# Side-chain replacements in a minibinder against RsbW

A phenylalanine on a helical face of the target, the serine/threonine-protein kinase RsbW from Nesterenkonia, lay against four side chains of an 85-residue starting minibinder. No experimental measurements were used, and all structures and binding outcomes are computational predictions.

Target sequence: MTADGGSRVTLTGAAELDFVDRVLAALDELFEAAGDLTEEDRTFFSLAVSEIITNIVTHSTCVGDAGVTVTADLTVDDGALSARFQDDAVPVTIDLRGAALPEELAESGRGLAIAKMALDQLSHEVNNGHIWTLVRRRR

Starting binder sequence: PSERERIARRMYRAYGHLTPGATEEDYERAFRIAVERAREERAQTPRDLYHVVQEVAEEYGEEFPPLQSRRAAQVFLMRLMNYFL

A model of the two together, with the target as the first chain:
């Protein structure tokens, strides 16, 4: 499903650990299709994606009985690596500006801080669930 | 067991299947050497730690688990960042 010339992939699935594996596999395919990414960029972006999507699937609370659905949009273009995760979980507001991040959002208690250090942009918005936006400019 | 040993054990149990031939002791040794190197070089940033991992990998070759699987190497770096930062 990778588009030529500016690779992009979109995945939708239940918020489960299997979905994390699917997202990371899709990201690897995008890296291969791009062919000119540095190993450093691949490593740090994959690390950040892994932390954020794992947080979503392990900490999201569903509305009602249907479970949580997550949509992941992954993009590699000439200037940046980007990901957008949208879910329909019960909204939780997170302040990413502070020096300390909430421990309940990460297995290690430092996962979001580590992701933030690996990215040029990490943002979180509440909108009928959550929208996470991750950007790493390419080097 | 030390904190470094516990971290290495956790990595091995989770990702050892991605590095056939590597043992729990290999993960512990790799982590310990990387920690010592980072201290010697006064690593302060994620990029510093990334470079430390690359230096250790070059010096010790394929005997260290981060070299055999990209995903295991990413987790190794993340745990090193968590330990130092």
């Amino acid at each position: 499903m990778t588009a030529d010339g500016g690779s992009r992939v979109t995945l939708t699935g239940a918020a489960e650990l299997d979905f994390v594996d699917r997202v990371l596999a899709a990201l690897d395919e995008l890296f291969e299709a791009a062919g000119d990414l540095t190993e450093e960029d691949r490593t740090f972006f994959s690390l950040a994606v892994s932390e954020i999507i794992t947080n979503i699937v392990t900490h999201s609370t569903c509305v009602g009985d249907a479970g949580v659905t997550v949509t992941a949009d992954l993009t590699v273009d000439d200037g940046a690596l980007s990901a957008r995760f949208q879910d329909d979980a019960v909204p939780v507001t997170i302040d990413l500006r502070g020096a300390a991040l909430p421990e309940e959002l990460a297995e290690s208690g430092r996962g979001l801080a580590i992701a933030k250090m690996a990215l040029d942009q990490l943002s979180h918005e509440v909108n009928n669930g959550h929208i996470w936006t991750l950007v790493r400019r390419r080097r | 067991p030390s904190e470094r040993e516990r971290i290495a054990r956790r990595m091995y149990r989770a990702y050892g299947h991605l590095t056939p031939g590597a043992t729990e002791e290999d993960y512990e040794r790799a982590f310990r050497i990387a920690v010592e190197r980072a201290r010697e070089e006064r690593a302060q940033t994620p990029r510093d730690l990334y470079h430390v991992v690359q230096e250790v990998a070059e010096e010790y070759g394929e005997e260290f688990p981060p070299l055999q699987s990209r995903r295991a190497a990413q987790v190794f770096l993340m745990r090193l960042m968590n330990y130092f930062l």

That phenylalanine, target F44, met binder P46, Y50, L77 and M81. Target L47, I114 and M117 extended the nonpolar surface, while E39, E40 and R110 offered charged partners. Each design was compared with the parent sequence, meaning the best one at that point.

## 1. R70Y and Q74Y

As far as binding the target goes, R70Y with Q74Y was predicted to be strongly detrimental. On binder helix 4, R70 had formed a salt bridge with target E39, and Q74 had only grazed the surface. The variant could not be placed reliably, so its contacts offered no explanation.

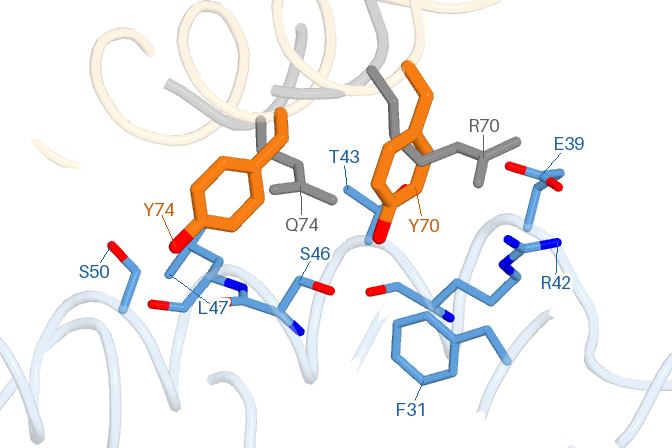
R70Y and Q74Y, overlaid on the parent's pose near target E39, R42, T43 and L47, with old side chains gray, new ones orange and target residues blue. Dashes in these pictures mark polar contacts in a single prediction; the text counts only contacts that most of the models share.

## 2. R70Y and Q74G

Adding R70Y and Q74G to the binder was expected to make binding much weaker. Again, no dependable binding geometry emerged. Both a large and a minimal residue at position 74 fared poorly, casting suspicion on the shared R70Y, although glycine can also destabilize a helix.

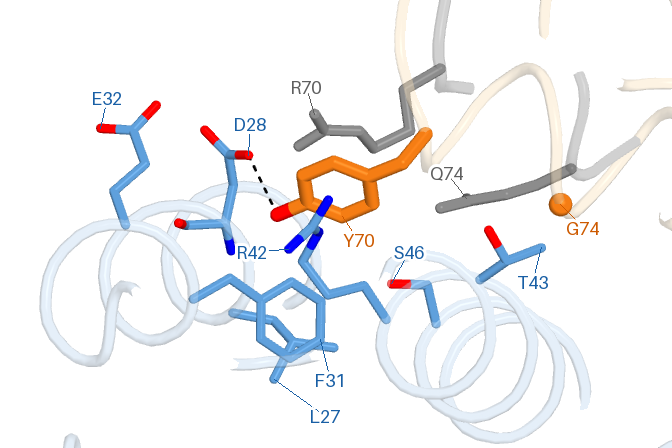
R70Y and Q74G near target D28, F31, R42 and T43.

## 3. M78F

With M78F, predicted binding went up. Binder M78, on helix 4, had rested against target L47 and I114. The phenylalanine kept both contacts and reached G111, and binder R79 gained a salt bridge with target E107. The ring may have covered this nonpolar patch more fully in this background. M78F was carried forward.

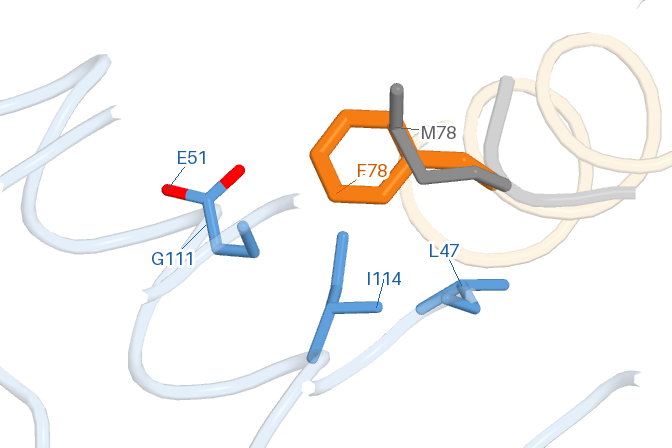
M78F among target L47, E51, G111 and I114.

## 4. H51L and N82D

In the computational screen, H51L with N82D was predicted to strengthen binding. On binder helix 4, N82 had hydrogen-bonded to target R110; aspartate formed a salt bridge instead and stayed against I114. Binder H51, on helix 3, had brushed target E40, whereas leucine made no lasting contact. Binder R79 lost its bridge to target E107. Charge pairing at position 82 was a plausible contributor, but neither replacement was tested alone. Both entered the parent sequence.

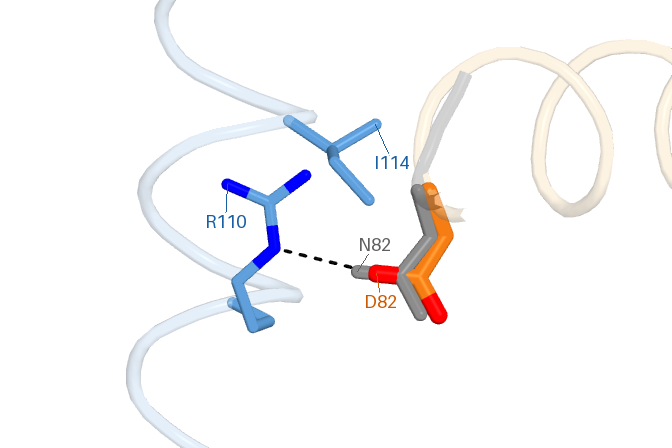
N82D beside target R110 and I114.

## 5. A14R and R79M

In the A14R and R79M variant, modelled recognition of the target was improved over the parent sequence. On binder helix 1, A14 had no persistent partner, but the long, positive arginine paired with target E51, lay against T54 and hydrogen-bonded to N55. Binder Y15 gained hydrogen bonds to the target backbone at S50 and E51, while binder P46 lost touch with target M117. Position 79 made no stable contact before or after, suggesting that the gain arose at helix 1. Both replacements were kept.

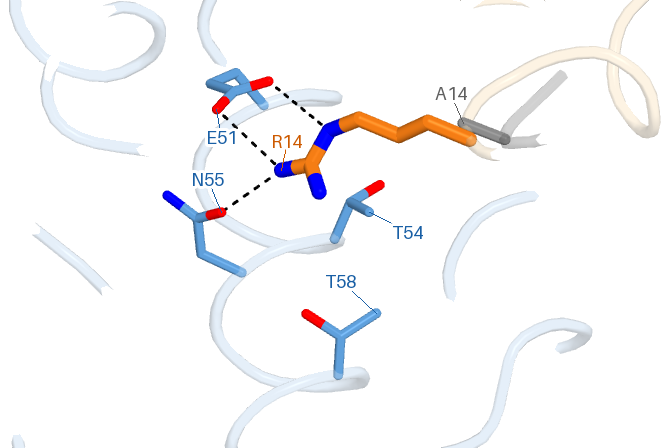
A14R near target E51, T54, N55 and T58, with the old binder overlaid on the new pose.

## 6. F78M and D82N

With F78M and D82N made, binding was predicted to be comparable. Binder M78 lost target G111 but retained L47, E51 and I114, and binder N82 held target R110 by hydrogen bonds in place of the salt bridge. The helix 1 contacts may have made these two starting residues adequate again. The parent sequence kept F78 and D82.

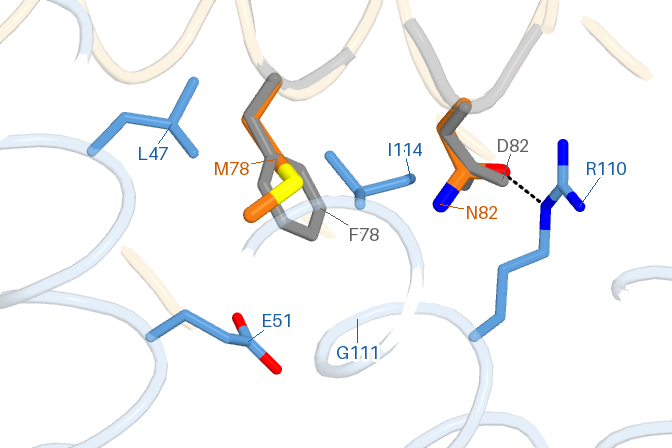
F78M and D82N near target L47, E51, R110, G111 and I114.

## 7. Y15Q

For target binding, Y15Q was computed to be highly detrimental. Binder Y15 had lain against target S50 and T54 and hydrogen-bonded to the backbone of S50 and E51. Glutamine sustained none of this. Binder R14 also lost target T54 and N55, and binder L18 lost target L24. The tyrosine's reach and rigid ring probably helped seat helix 1, and it was retained.

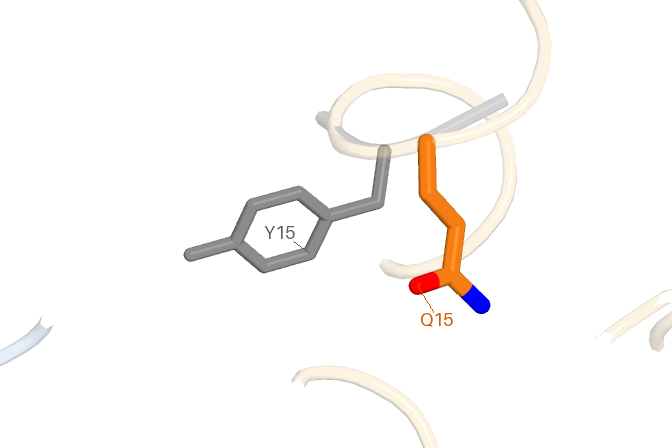
Y15Q, with the old binder overlaid on the new pose and no target residue close enough to draw.

## 8. F78A

Introducing F78A was expected to make binding little different. Of the four target residues touched by the binder's ring, alanine kept only L47, while binder R14 and Y15 added contacts around target S50 and E51. These may have compensated, leaving bulk at position 78 dispensable once helix 1 was engaged. The parent sequence was unchanged.

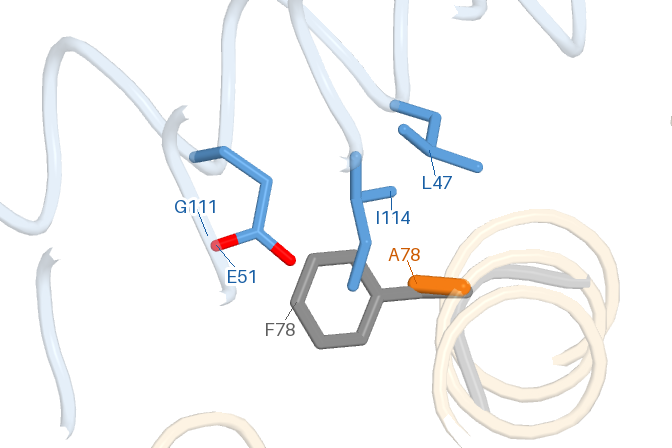
F78A facing target L47, E51, G111 and I114.

## 9. R71K and L85R

With R71K and L85R, predicted binding went down sharply. On binder helix 4, R71 had bridged to target D28 and hydrogen-bonded to the L24 backbone; lysine held neither despite its equal charge. Binder loop residue L85 had rested on target M117. Arginine kept that contact and added target A113 and R110, bringing two positive charges together. Lost bonds, repulsion or both could have been responsible, and binder R14 and Y15 also lost contacts. Neither replacement was kept.

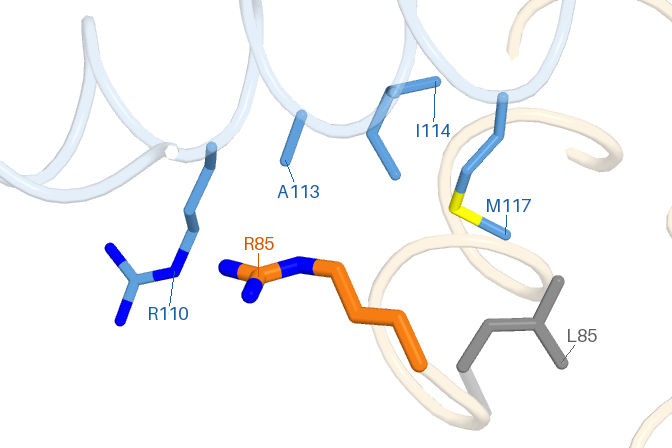
L85R near target R110, A113, I114 and M117.

## 10. R47V and R70D

The screen predicted that R47V with R70D would greatly weaken binding. Binder R47, on helix 3, and R70 had formed salt bridges with target E40 and E39, respectively. Valine only skimmed E40 and F44, aspartate found no regular partner, and binder Y15 lost its bonds to the target backbone. This acidic patch appeared to prefer positive side chains, although the two effects were not separated. Both arginines stayed.

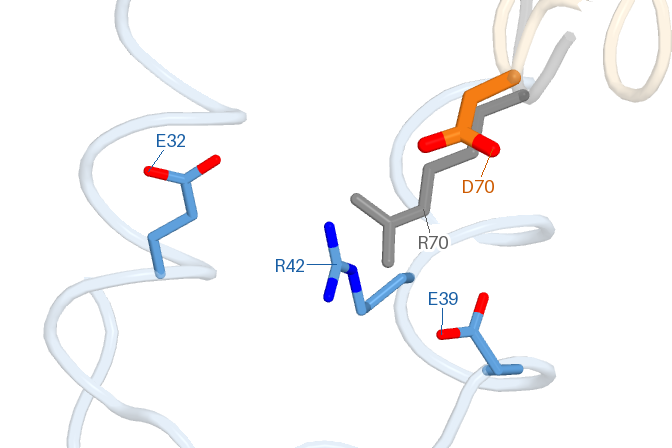
R70D near target E32, E39 and R42.

## 11. Y50G

In the Y50G variant, modelled recognition was far poorer than in the parent sequence. From binder helix 3, Y50 had covered target E39, E40, T43 and F44 and hydrogen-bonded to the E40 backbone. Glycine lost all of these contacts, which probably explained the decline, and it may also have loosened the helix. Y50 was retained.

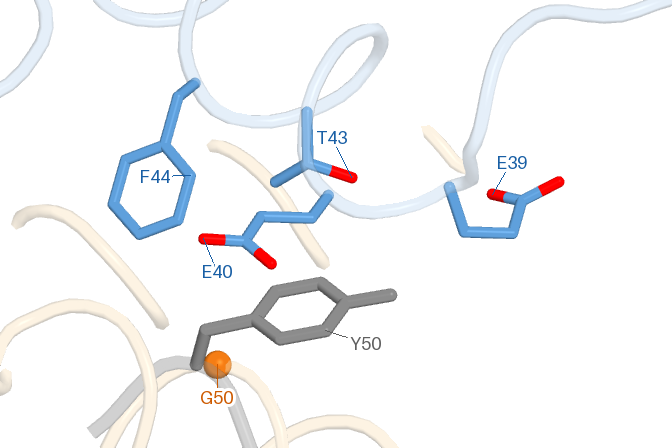
Y50G opposite target E39, E40, T43 and F44.

## 12. M81W

Once M81W was made, binding was expected to be much poorer. Binder M81, on helix 4, had fitted against target F44, I114 and M117. Tryptophan added L47 and A118, but binder R14 lost its hydrogen bond to target N55, and binder Y15 lost target S50. The bulky ring may have shifted the binder, gaining local contact at the expense of helix 1. The parent sequence kept methionine.

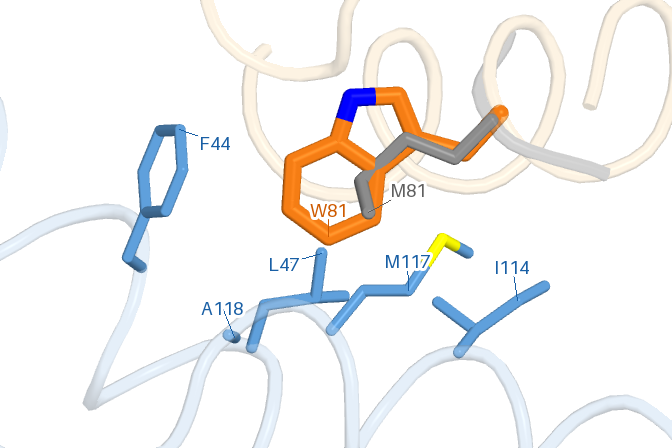
M81W among target F44, L47, I114, M117 and A118.

## 13. G61R and D82E

As far as predicted binding went, G61R with D82E was neutral. Position 61, on binder helix 3, engaged the target in neither form. Binder E82 stayed against target R110 and I114 but lost the salt bridge and backbone hydrogen bond. New bridges from binder R10 and R70 to target E107 and D28, respectively, may have offset this. The pair was not adopted.

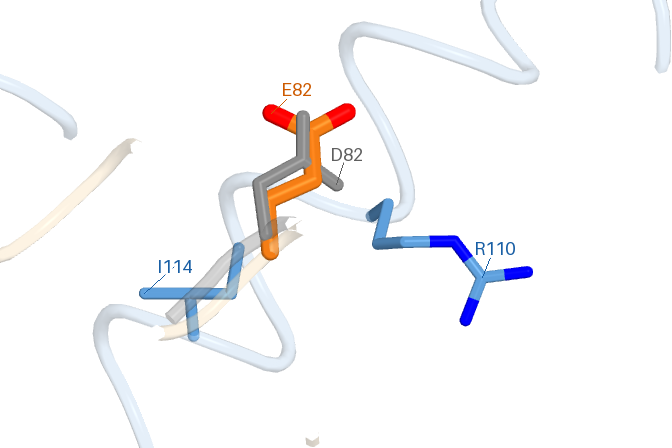
D82E beside target R110 and I114.

## 14. R14M

Placing R14M in the binder was expected to make binding far weaker. Methionine, long but uncharged, kept none of the arginine's contacts with target E51, T54 and N55. Binder Y15 also lost its bonds to the target backbone, although binder R70 gained a bridge to target D28. This single replacement supported a role for the arginine's charged, hydrogen-bonding tip in securing helix 1. R14 stayed.

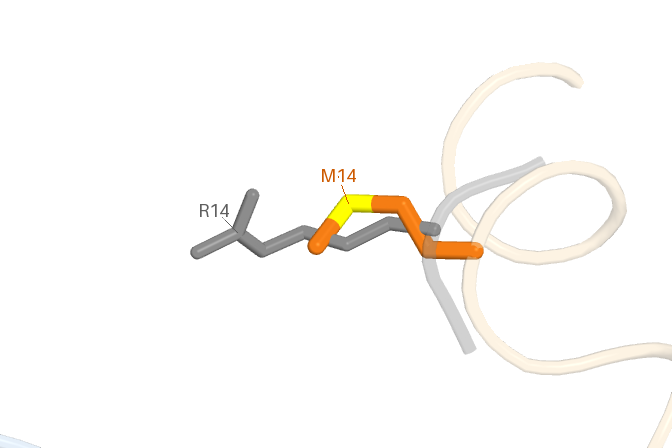
R14M, with the old binder overlaid on the new pose and no target residue near enough to show.

## 15. R14H and L77F

With R14H and L77F, computed binding fell steeply. Binder R14 had paired with target E51, and binder L77, on helix 4, had sat against target F44 and L47. No trustworthy complex was obtained. Histidine is shorter than arginine and mostly uncharged, and phenylalanine might have crowded the interface, but both explanations remained conjecture. The parent sequence stood.

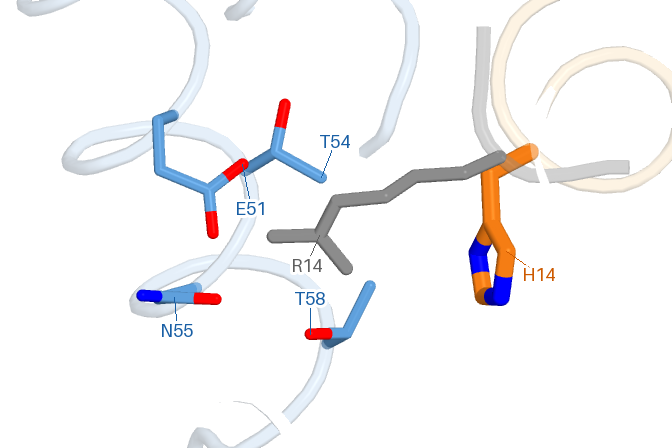
R14H, overlaid on the parent's pose near target E51, T54, N55 and T58.

## 16. R47M and D82L

In the screen, R47M with D82L was predicted to weaken binding severely. Binder M47 still touched target E40, and binder L82 still met target R110 and I114, but both salt bridges disappeared. Binder Y15 lost its bonds to the target backbone, while binder R70 gained a bridge to target D28. Other designs had tolerated losing the bridge at position 82, so removing R47 or placing a nonpolar group beside R110 seemed likelier causes. Neither replacement was kept.

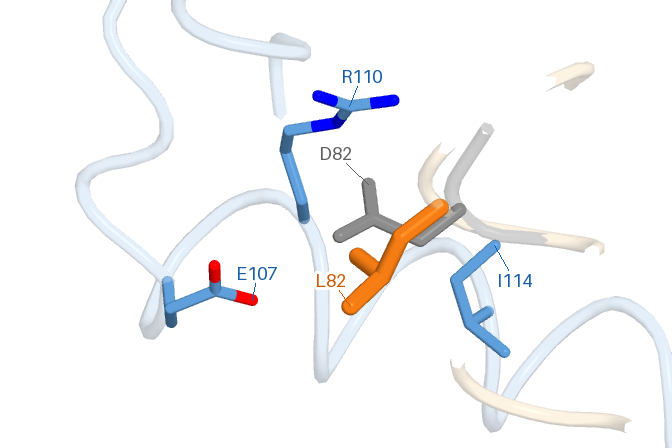
D82L near target E107, R110 and I114.

## The best design and what the target favors

Design 5 ranked best, with a confidently modelled interface and far better predicted binding than the start. It carried A14R, H51L, M78F, R79M and N82D.

Final binder sequence: PSERERIARRMYRRYGHLTPGATEEDYERAFRIAVERAREERAQTPRDLYLVVQEVAEEYGEEFPPLQSRRAAQVFLFMLMDYFL

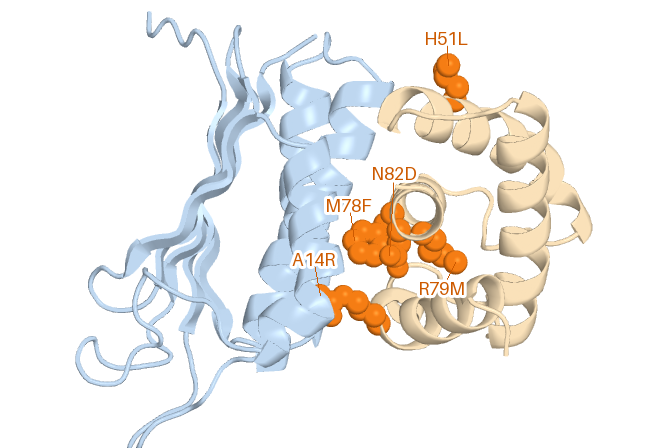
The final complex, with the target pale blue, the binder pale orange and side chains that differ from the start as orange spheres.

The predictions most clearly favored four binder residues, each tested singly: arginine at 14 for target E51 and N55, tyrosine at 15 for the S50 and E51 backbone, tyrosine at 50 over E40 and F44, and methionine at 81 against F44, I114 and M117. On the weaker evidence of paired replacements, they also favored binder arginines at 47, 70 and 71, facing target E40, E39 and D28, and leucines at 77 and 85.

With helix 1 engaged, binder position 78 accepted phenylalanine, methionine or alanine, and position 82 accepted aspartate, asparagine or glutamate. The predictions argued against removing the interface tyrosines, stripping positive charge opposite the target's acidic residues, forcing tryptophan into position 81 and, less certainly, placing a positive charge beside target R110.